Scientist: The target is the toxin HicA from Nostocales: MSQPDPILAKILAGTSDTAIPFAQLWQLLNRLGFDEQIRGGNYIFTKKDIPEILNLQHKKGKAKAYQVKLVRAAILKYQIGIKNESSL

The starting binder is a nanobody: QVQLVESGGGLVQAGDSLRLSCAASGRTSSIPYMAWFRQAPGKEREFVAAINWIRGRPYYADSVRGRFTISKDNAKNTVNLRMNSLKSEDTAIYYCAAIQTFDGPPFDSPSDYNYWGQGTQVTVSS

Folding the sequences together gives this model.
């Protein structure tokens, strides 16, 4: 990916957590290589070597803010889709 | 807008295999799922298989699991349905479908899909 993902950048900024469309969060997680499973209206996202399981309730419209926070936390903790040229 | 065109239908014998193709054109980069549905005479349109357009994860109706394989070809913007071990009860018009507006639904209902192909007939003689 030669350009920053605009959805990823918005989530990392942390200023719009109540305004993220569910479809954008779903799209981001798929582009970042998470594997999806659908159970009872919930989207379960997992990724190899990441012990956290991201359980996103499907809702019309916007993702819930806590779901956005959980996604951001996992992305930052494991540096998913983030190039860090000055450290590890 | 998305346009969907099915091909590959025909008349086959029970136990045979058949491959359906669905060519997608137009604004396809935002589609979350594509699917195959089928409709036998006098019955409602029923779910057959779906595929996550980004990651390629397939989903199947129980009646076809293990016999049918859905796949995608990103280079050709196509979704394929390989149907093995065909039975007379598989006789139907097969429809390709795509979701354009995604609200995170169960994707196995016809009402979840915004775009439909014209359909291709599959007839399995016993």
């Amino acid at each position: 990916m030669s350009q920053p993902d605009p959805i990823l950048a918005k989530i990392l900024a942390g200023t719009s957590d109540t305004a993220i469309p569910f479809a954008q969060l779903w799209q981001l997680l798929n582009r970042l290589g998470f594997d999806e499973q659908i159970r009872g209206g919930n989207y379960i996202f997992t990724k190899k070597d990441i012990p956290e399981i991201l359980n996103l309730q499907h809702k019309k419209g916007k993702a819930k803010a806590y779901q956005v926070k959980l996604v951001r936390a996992a992305i930052l903790k494991y540096q998913i889709g983030i190039k860090n040229e000055s450290s590890l | 807008q998305v346009q969907l065109v099915e091909s590959g239908g025909g008349l086959v014998q029970a136990g045979d295999s058949l491959r359906l193709s669905c060519a997608a054109s137009g604004r396809t980069s935002s589609i979350p799922y594509m699917a195959w549905f089928r409709q036998a005479p006098g019955k409602e349109r029923e779910f057959v298989a779906a595929i996550n357009w980004i990651r390629g994860r397939p989903y199947y109706a129980d009646s076809v699991r293990g016999r049918f394989t859905i796949s995608k070809d990103n280079a050709k913007n196509t979704v394929n349905l390989r149907m093995n071990s065909l039975k007379s009860e598989d006789t139907a018009i097969y429809y390709c479908a795509a979701i354009q507006t995604f609200d995170g639904p169960p994707f196995d209902s016809p009402s979840d899909y915004n775009y439909w192909g014209q359909g291709t007939q599959v007839t399995v003689s016993s």

How does it sit?

Colleague: Every structure and effect on binding here is a computational prediction, not a measurement. Numbering is sequential along each chain, not an antibody scheme.

The binder's Pro32, Tyr33, Ile54 and Phe102 gather around Trp26 on a target helix. Binder Tyr33, Asn52 and Tyr59 hydrogen-bond to Glu36 on a target strand, while binder Arg57 bonds to its backbone. Alongside, binder Arg55 forms a salt bridge with target Asp35.

Scientist: In the binder's CDR3, Phe107 rests against target Ile38. True or false: Phe107 to Tyr would boost affinity.

Colleague: False; predicted affinity stays level. Tyrosine keeps that contact, so its hydroxyl seems to add little. The starting design remains the current lead.

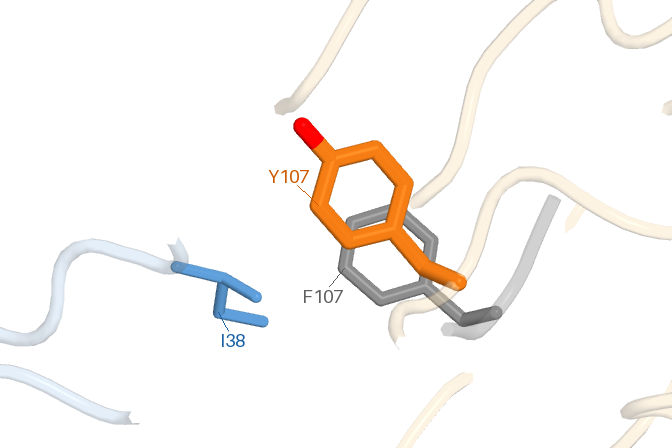
Phe107 to Tyr beside target Ile38, with the old side chain gray, the new one orange and target residues blue. Only one of the repeated predictions is pictured each time, with dashes for its possible hydrogen bonds; the text counts only contacts that most of the models share.

Scientist: Arg57 in CDR2 lies against target Glu36 and bonds to its backbone. Is the binder improved by Arg57 to Tyr?

Colleague: It appears not; predicted binding worsens. The mutant has no reliable placement. A rigid ring may be unable to reproduce arginine's flexible reach to the backbone.

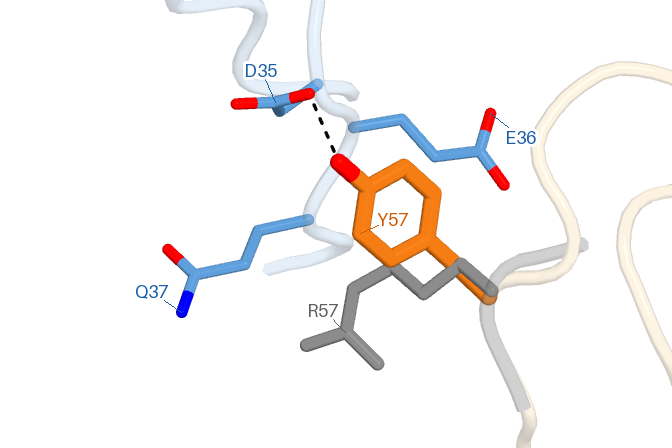
Arg57 to Tyr, with target Asp35, Glu36 and Gln37.

Scientist: Binder Phe102 contacts target Phe22, Ala23, Trp26 and Tyr43, while binder Asp103 grazes target His58 and Gly61. Predict the consequence of Phe102 to Val and Asp103 to Trp, together with Arg57 to Gln.

Colleague: Probably weaker engagement, with the binding geometry uncertain. Valine may underfill that largely aromatic patch, but any of the three mutations could contribute.

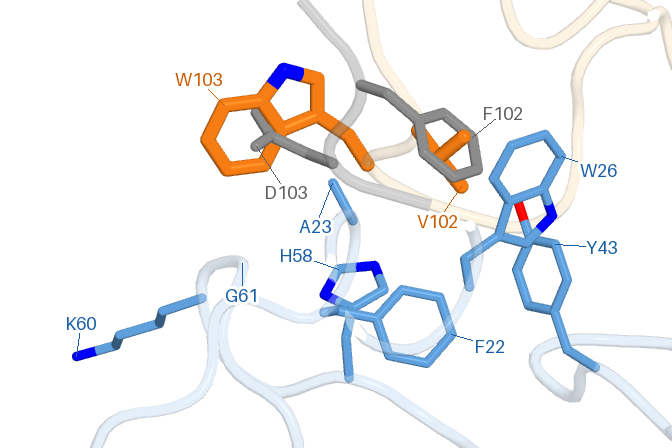
Phe102 to Val and Asp103 to Trp, with target residues including Phe22, Trp26, Tyr43 and His58.

Scientist: Pro32 in CDR1 touches target Trp26; Asp112 in CDR3 has no steady contact. What is the expected affinity change for Pro32 to Val with Asp112 to Gly?

Colleague: A predicted increase, making this the current lead. Val32 still meets target Trp26, now joined by binder Asn52, and binder Phe102 gains packing and a backbone hydrogen bond with target His58. Binder Tyr59 leaves target Ile38, and binder Pro105 loses its bond to target Tyr43. The loops may settle better around the tryptophan, though neither mutation can be credited alone.

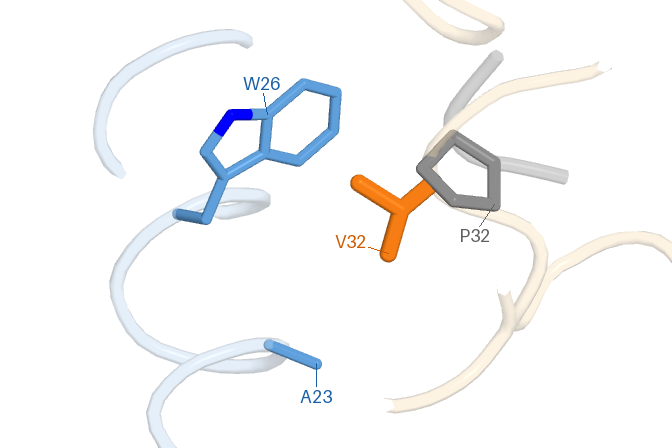
Pro32 to Val, with target Ala23 and Trp26.

Scientist: Ser29 in CDR1 only brushes target Gln27. Would ordering Ser29 to Phe give me a better binder than I have now?

Colleague: No, an equivalent binder is predicted, so the mutation is set aside. Phe29 makes a backbone hydrogen bond to target Gln27, but its ring apparently adds nothing useful.

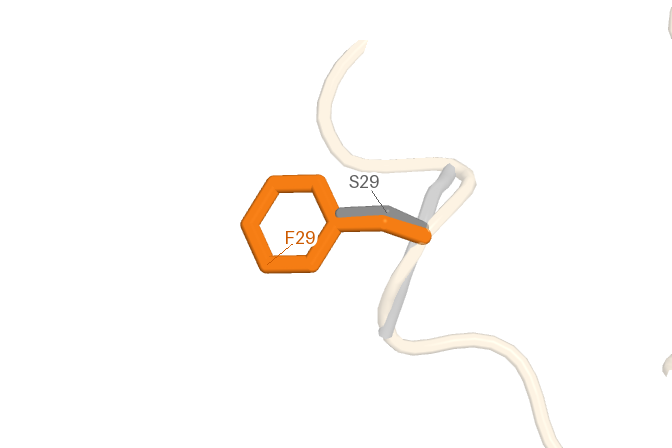
Ser29 to Phe, with no target residue close enough to draw.

Scientist: Binder Val32 and Asn52 touch target Trp26. Asn52 also bonds to target Asn30 and, like binder Tyr59, to target Glu36. Summarise the binding consequence of Val32 to Phe, Asn52 to Val and Tyr59 to Lys.

Colleague: Greatly reduced binding is predicted, without a dependable pose. Valine's side chain cannot hydrogen-bond, and phenylalanine may crowd the tryptophan, though the three effects cannot be separated.

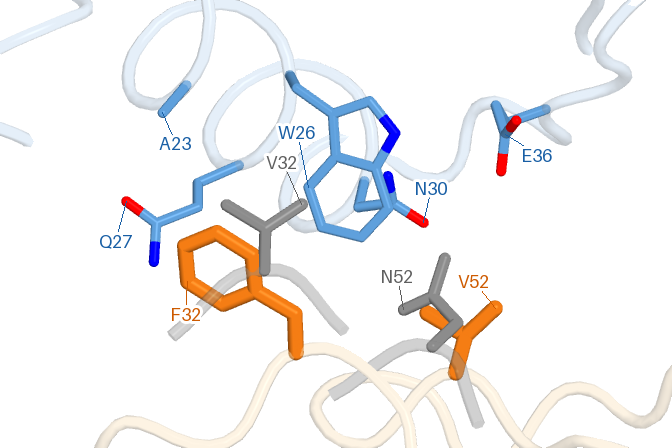
Asn52 to Val and Val32 to Phe, with target residues including Trp26, Asn30 and Glu36.

Scientist: Ile54 in CDR2 lies along the target helix at Trp26, Gln27, Asn30 and Arg31. True or false: Ile54 to Thr would boost affinity.

Colleague: False; predicted affinity drops sharply, and the mutant cannot be placed with confidence. Threonine is also branched but smaller and polar, suggesting this helix face needs nonpolar bulk.

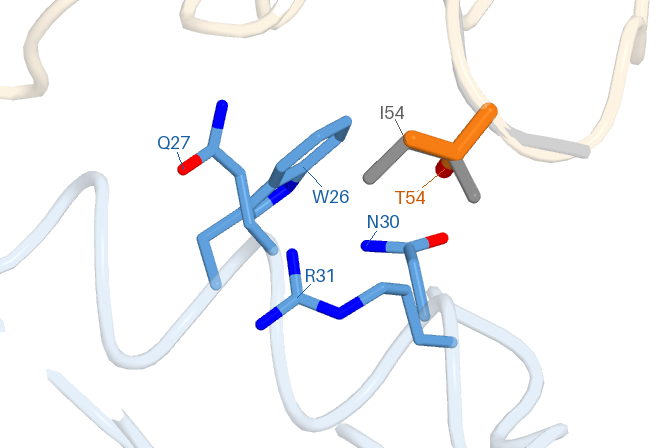
Ile54 to Thr laid onto the earlier design's pose, with target Trp26, Gln27, Asn30 and Arg31.

Scientist: Ser109 in CDR3 makes no lasting target contact. Is the binder improved by Ser109 to Gly?

Colleague: It appears so in the prediction, and this becomes the current lead. Gly109 has no steady contact either, but binder Tyr59 regains target Ile38. Glycine's backbone freedom may help the loops adjust.

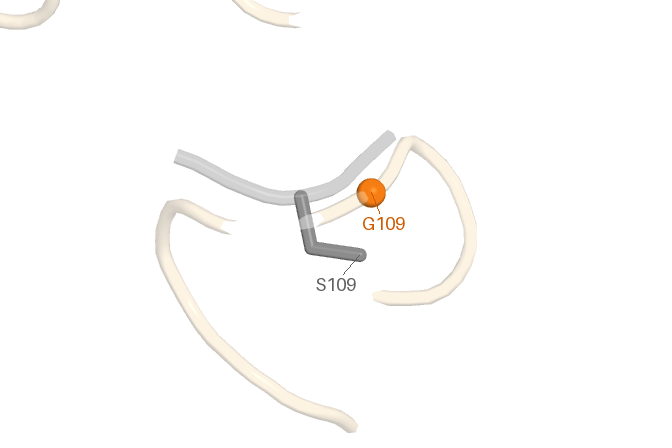
Ser109 to Gly, with no target residue within drawing range.

Scientist: Binder Ile54 covers the helix, and binder Arg55 meets target Asn30, Gly33 and Asp35. Binder Tyr59 spans target Glu36 and Ile38. Predict the consequence of Ile54 to Leu, Arg55 to Tyr and Tyr59 to Trp.

Colleague: Probably much weaker engagement, and no trustworthy arrangement emerges. Losing arginine's salt bridge and tyrosine's hydroxyl at position 59 could both matter, but neither is isolated.

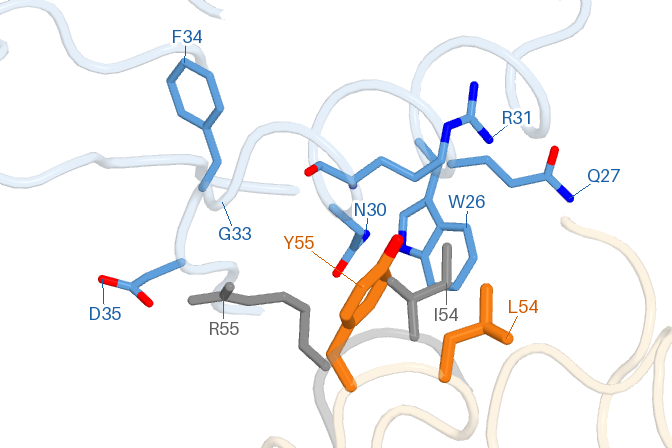
Arg55 to Tyr and Ile54 to Leu, with target residues including Trp26, Asn30, Gly33 and Asp35.

Scientist: Binder Val32, Tyr33 and Phe102 all touch target Trp26, and Tyr33 hydrogen-bonds to both it and target Glu36. What affinity change is expected for Val32 to Phe, Tyr33 to Phe and Phe102 to Leu?

Colleague: A large computed decrease, with the contacts unresolved. Removing a bonding hydroxyl while reshaping the packing around the tryptophan plausibly disrupts the core of the interface.

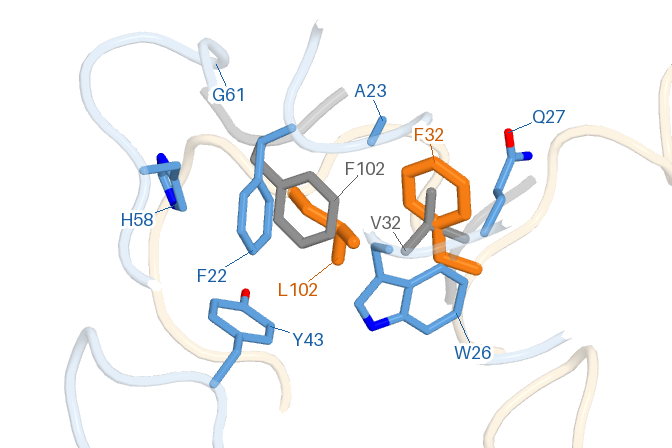
Phe102 to Leu and Val32 to Phe, with target residues including Phe22, Trp26 and Tyr43.

Scientist: Binder Tyr33, Arg57 and Tyr59 each bond to target Glu36. Would ordering Tyr33 to Ala, Arg57 to Ser and Tyr59 to Arg give me a better binder?

Colleague: No, a far worse one is predicted, with no convincing pose. The new arginine offers opposite charge to the glutamate, but that probably cannot replace well-placed hydrogen bonds and rings.

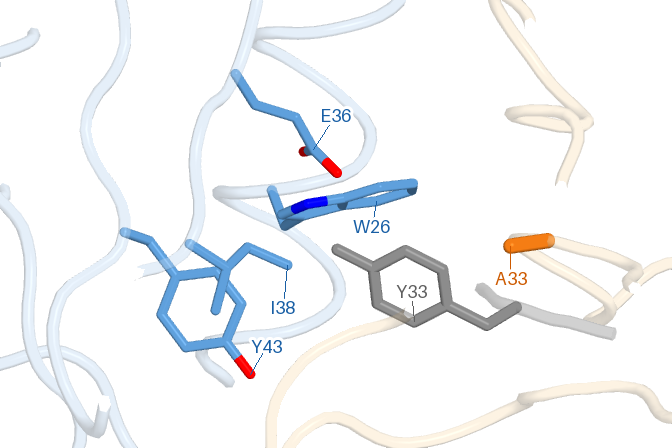
Tyr33 to Ala, with target Trp26, Glu36, Ile38 and Tyr43.

Scientist: Asn114 in CDR3 has no regular partner on the target. Summarise the binding consequence of Asn114 to Asp.

Colleague: Reduced binding is predicted. Aspartate finds no partner either, so the contacts do not explain the loss.

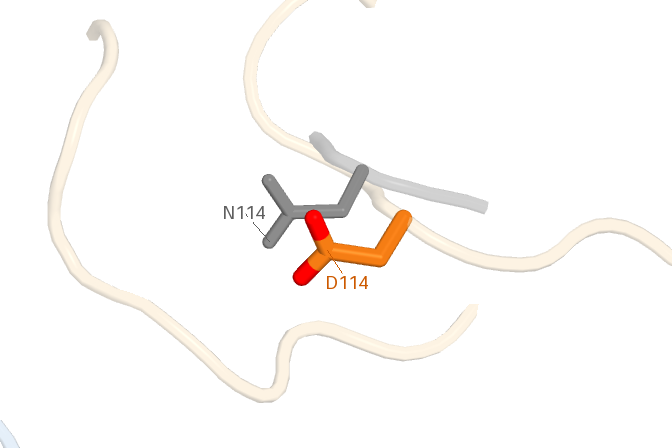
Asn114 to Asp, with no target residue near enough to show.

Scientist: Binder Tyr33 both packs against and bonds to target Trp26 and Glu36. True or false: Tyr33 to Ser alone would boost affinity.

Colleague: False; modelled affinity falls steeply, and the placement becomes uncertain. Serine retains a hydroxyl, but presumably the ring is needed to fill space and hold that group within reach.

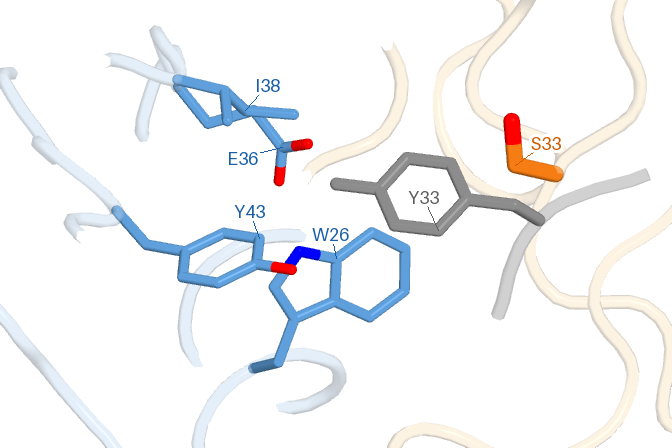
Tyr33 to Ser, with target Trp26, Glu36, Ile38 and Tyr43.

Scientist: Binder Phe102 nestles among target Phe22, Ala23, Trp26, Tyr43 and His58. Is the binder improved by Phe102 to Pro?

Colleague: It appears not; predicted binding worsens greatly, leaving no reliable complex. Proline removes the aromatic ring and restricts the backbone, and either could hurt.

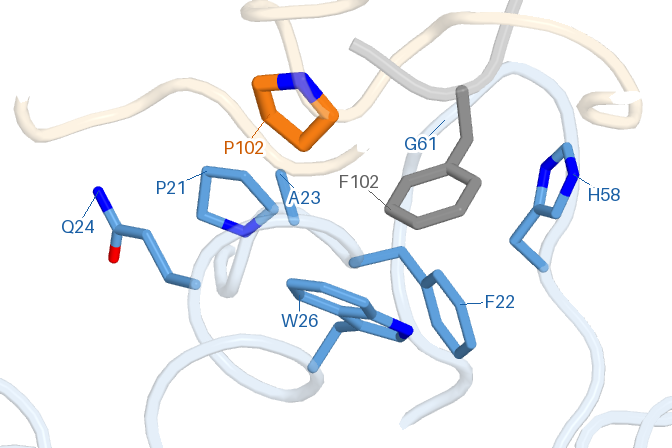
Phe102 to Pro laid onto the earlier design's pose, with target residues including Phe22, Trp26 and His58.

Scientist: Binder Ser29 skims target Gln27, while Met34 in CDR1 and Ile99 in CDR3 lack steady contacts. Predict the consequence of Ser29 to Phe, Met34 to Val and Ile99 to Phe.

Colleague: Probably stronger engagement, and all three enter the current lead. Their contacts are unchanged and offer no explanation. Since Ser29 to Phe alone was neutral earlier, the other mutations may help by shaping the loops, but that is unproven.

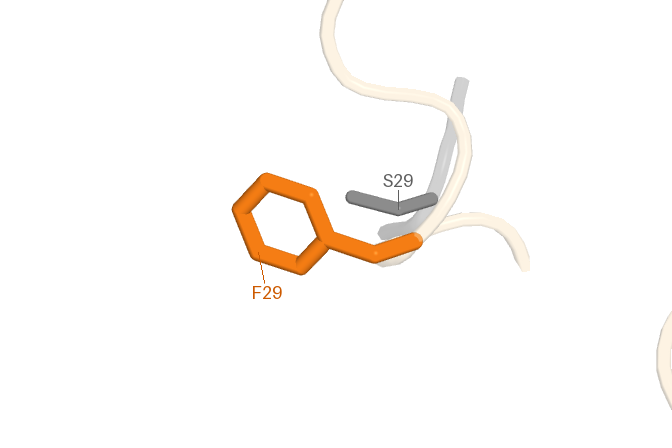
Ser29 to Phe in the combined mutant, with no target residue close enough to draw.

Scientist: Pro105 in CDR3 now has no persistent target contact. What is the expected affinity change for Pro105 to Gly?

Colleague: A predicted increase, so this mutant becomes the current lead. Gly105 makes no steady contact itself, but binder Tyr33 gains target Ile38 and binder Asp103 gains target Lys60. Binder Ile54 loses target Arg31, and binder Phe102 loses backbone bonds to target His58 and Gly61. Releasing proline's constraint may allow a better overall fit.

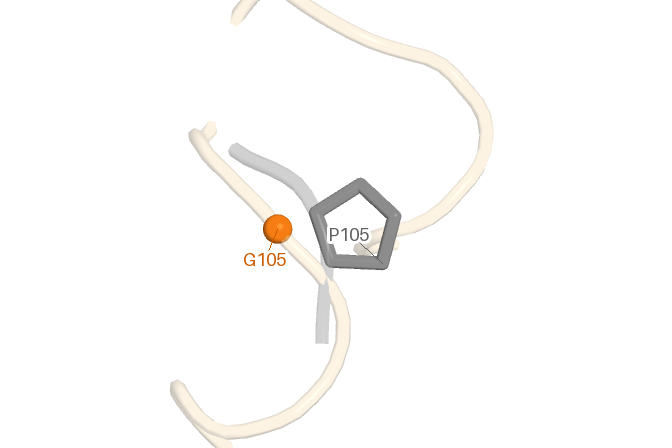
Pro105 to Gly, with no target residue within drawing range.

Scientist: Binder Phe102 still occupies the patch around target Trp26 and Tyr43. Would ordering Phe102 to Val alone give me a better binder?

Colleague: No, a much worse one is expected, and its pose is unclear. Valine is nonpolar and lacks proline's backbone restriction, so the missing ring is the likeliest shared cause.

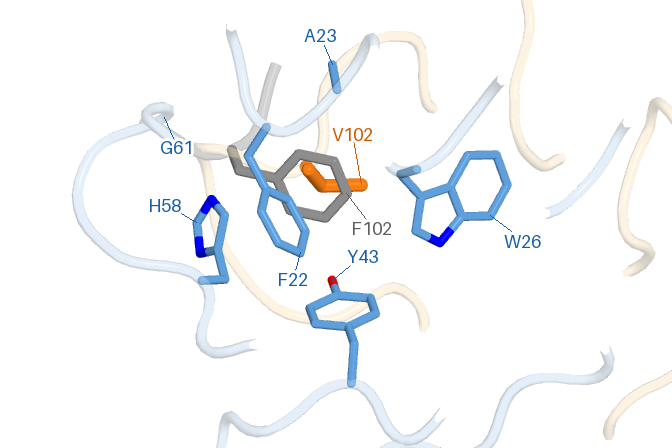
Phe102 to Val, with target residues including Phe22, Trp26, Tyr43 and His58.

Scientist: Binder Arg57 bonds to target Glu36's backbone; binder Tyr59 bonds to that glutamate and touches target Ile38. Summarise the binding consequence of Arg57 to Leu with Tyr59 to Phe.

Colleague: Reduced binding is predicted. Leu57 rests on target Glu36, Phe59 keeps target Ile38, and binder Ile54 regains target Arg31. Both hydrogen bonds disappear, however, and nonpolar packing apparently does not compensate.

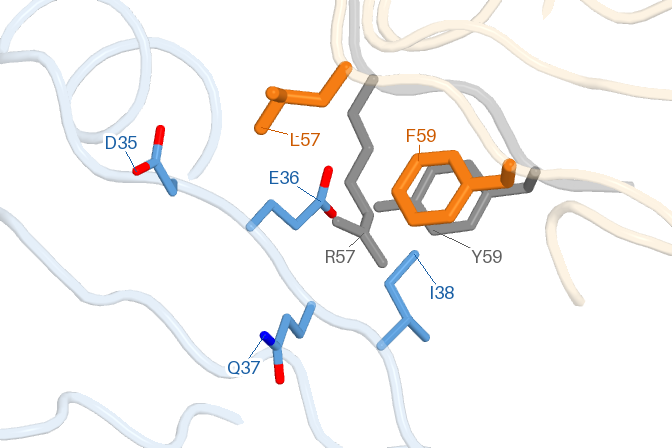
Tyr59 to Phe and Arg57 to Leu, with target Asp35, Glu36, Gln37 and Ile38.

Scientist: Binder Ile54 sits against target Trp26, Gln27 and Asn30. True or false: Ile54 to Leu alone would boost affinity.

Colleague: False; computed affinity stays level, so isoleucine remains. Leucine keeps the same contacts, probably because it supplies the nonpolar bulk threonine lacks. This also points toward the mutations at 55 and 59 in the earlier triple mutant containing Leu54.

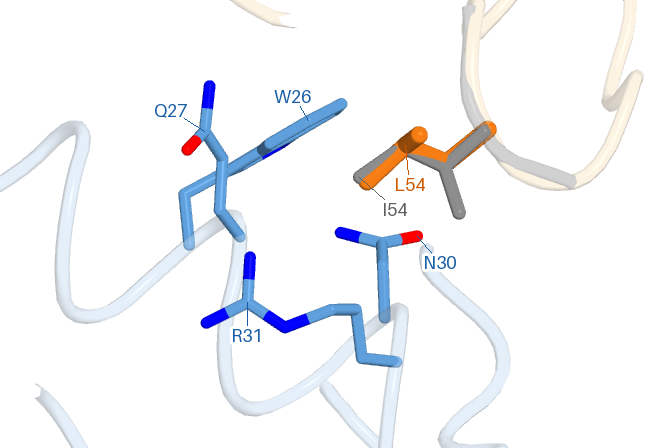
Ile54 to Leu, with target Trp26, Gln27, Asn30 and Arg31.

Scientist: Which design comes out best overall?

Colleague: The current lead: QVQLVESGGGLVQAGDSLRLSCAASGRTFSIVYVAWFRQAPGKEREFVAAINWIRGRPYYADSVRGRFTISKDNAKNTVNLRMNSLKSEDTAIYYCAAFQTFDGGPFDGPSGYNYWGQGTQVTVSS

It carries Ser29 to Phe, Pro32 to Val, Met34 to Val, Ile99 to Phe, Pro105 to Gly, Ser109 to Gly and Asp112 to Gly. Its predicted binding is far better than the starting design's, with a confidently modelled interface.

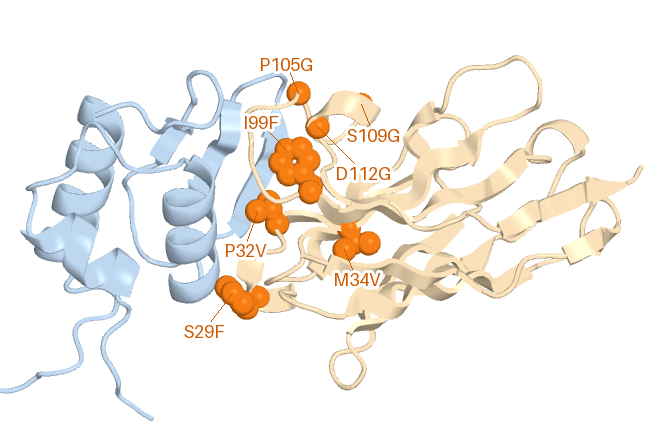
The final complex, with the target pale blue, the binder pale orange and side chains that differ from the start as orange spheres.

Scientist: What does this target want from a binder?

Colleague: The predictions favor enclosing target Trp26 with an aromatic ring at binder position 102, tyrosine at 33, and isoleucine or leucine at 54. Compact valine is accommodated at 32. Along the target strand, they favor hydrogen bonds to Glu36 from binder Tyr33, Asn52, Arg57 and Tyr59, with binder Arg55 pairing with target Asp35. The evidence for positions 32, 52, 55 and 59 comes only from combined mutations.

The predicted gains come mostly from positions with little direct contact, most clearly glycines at 105 and 109 in CDR3, although aspartate at 114 shows that such positions can also cost binding. The predictions favor adjusting those supporting loops while avoiding a smaller residue at 33 or 102, a small polar one at 54, or the loss of hydrogen-bond donors around target Glu36.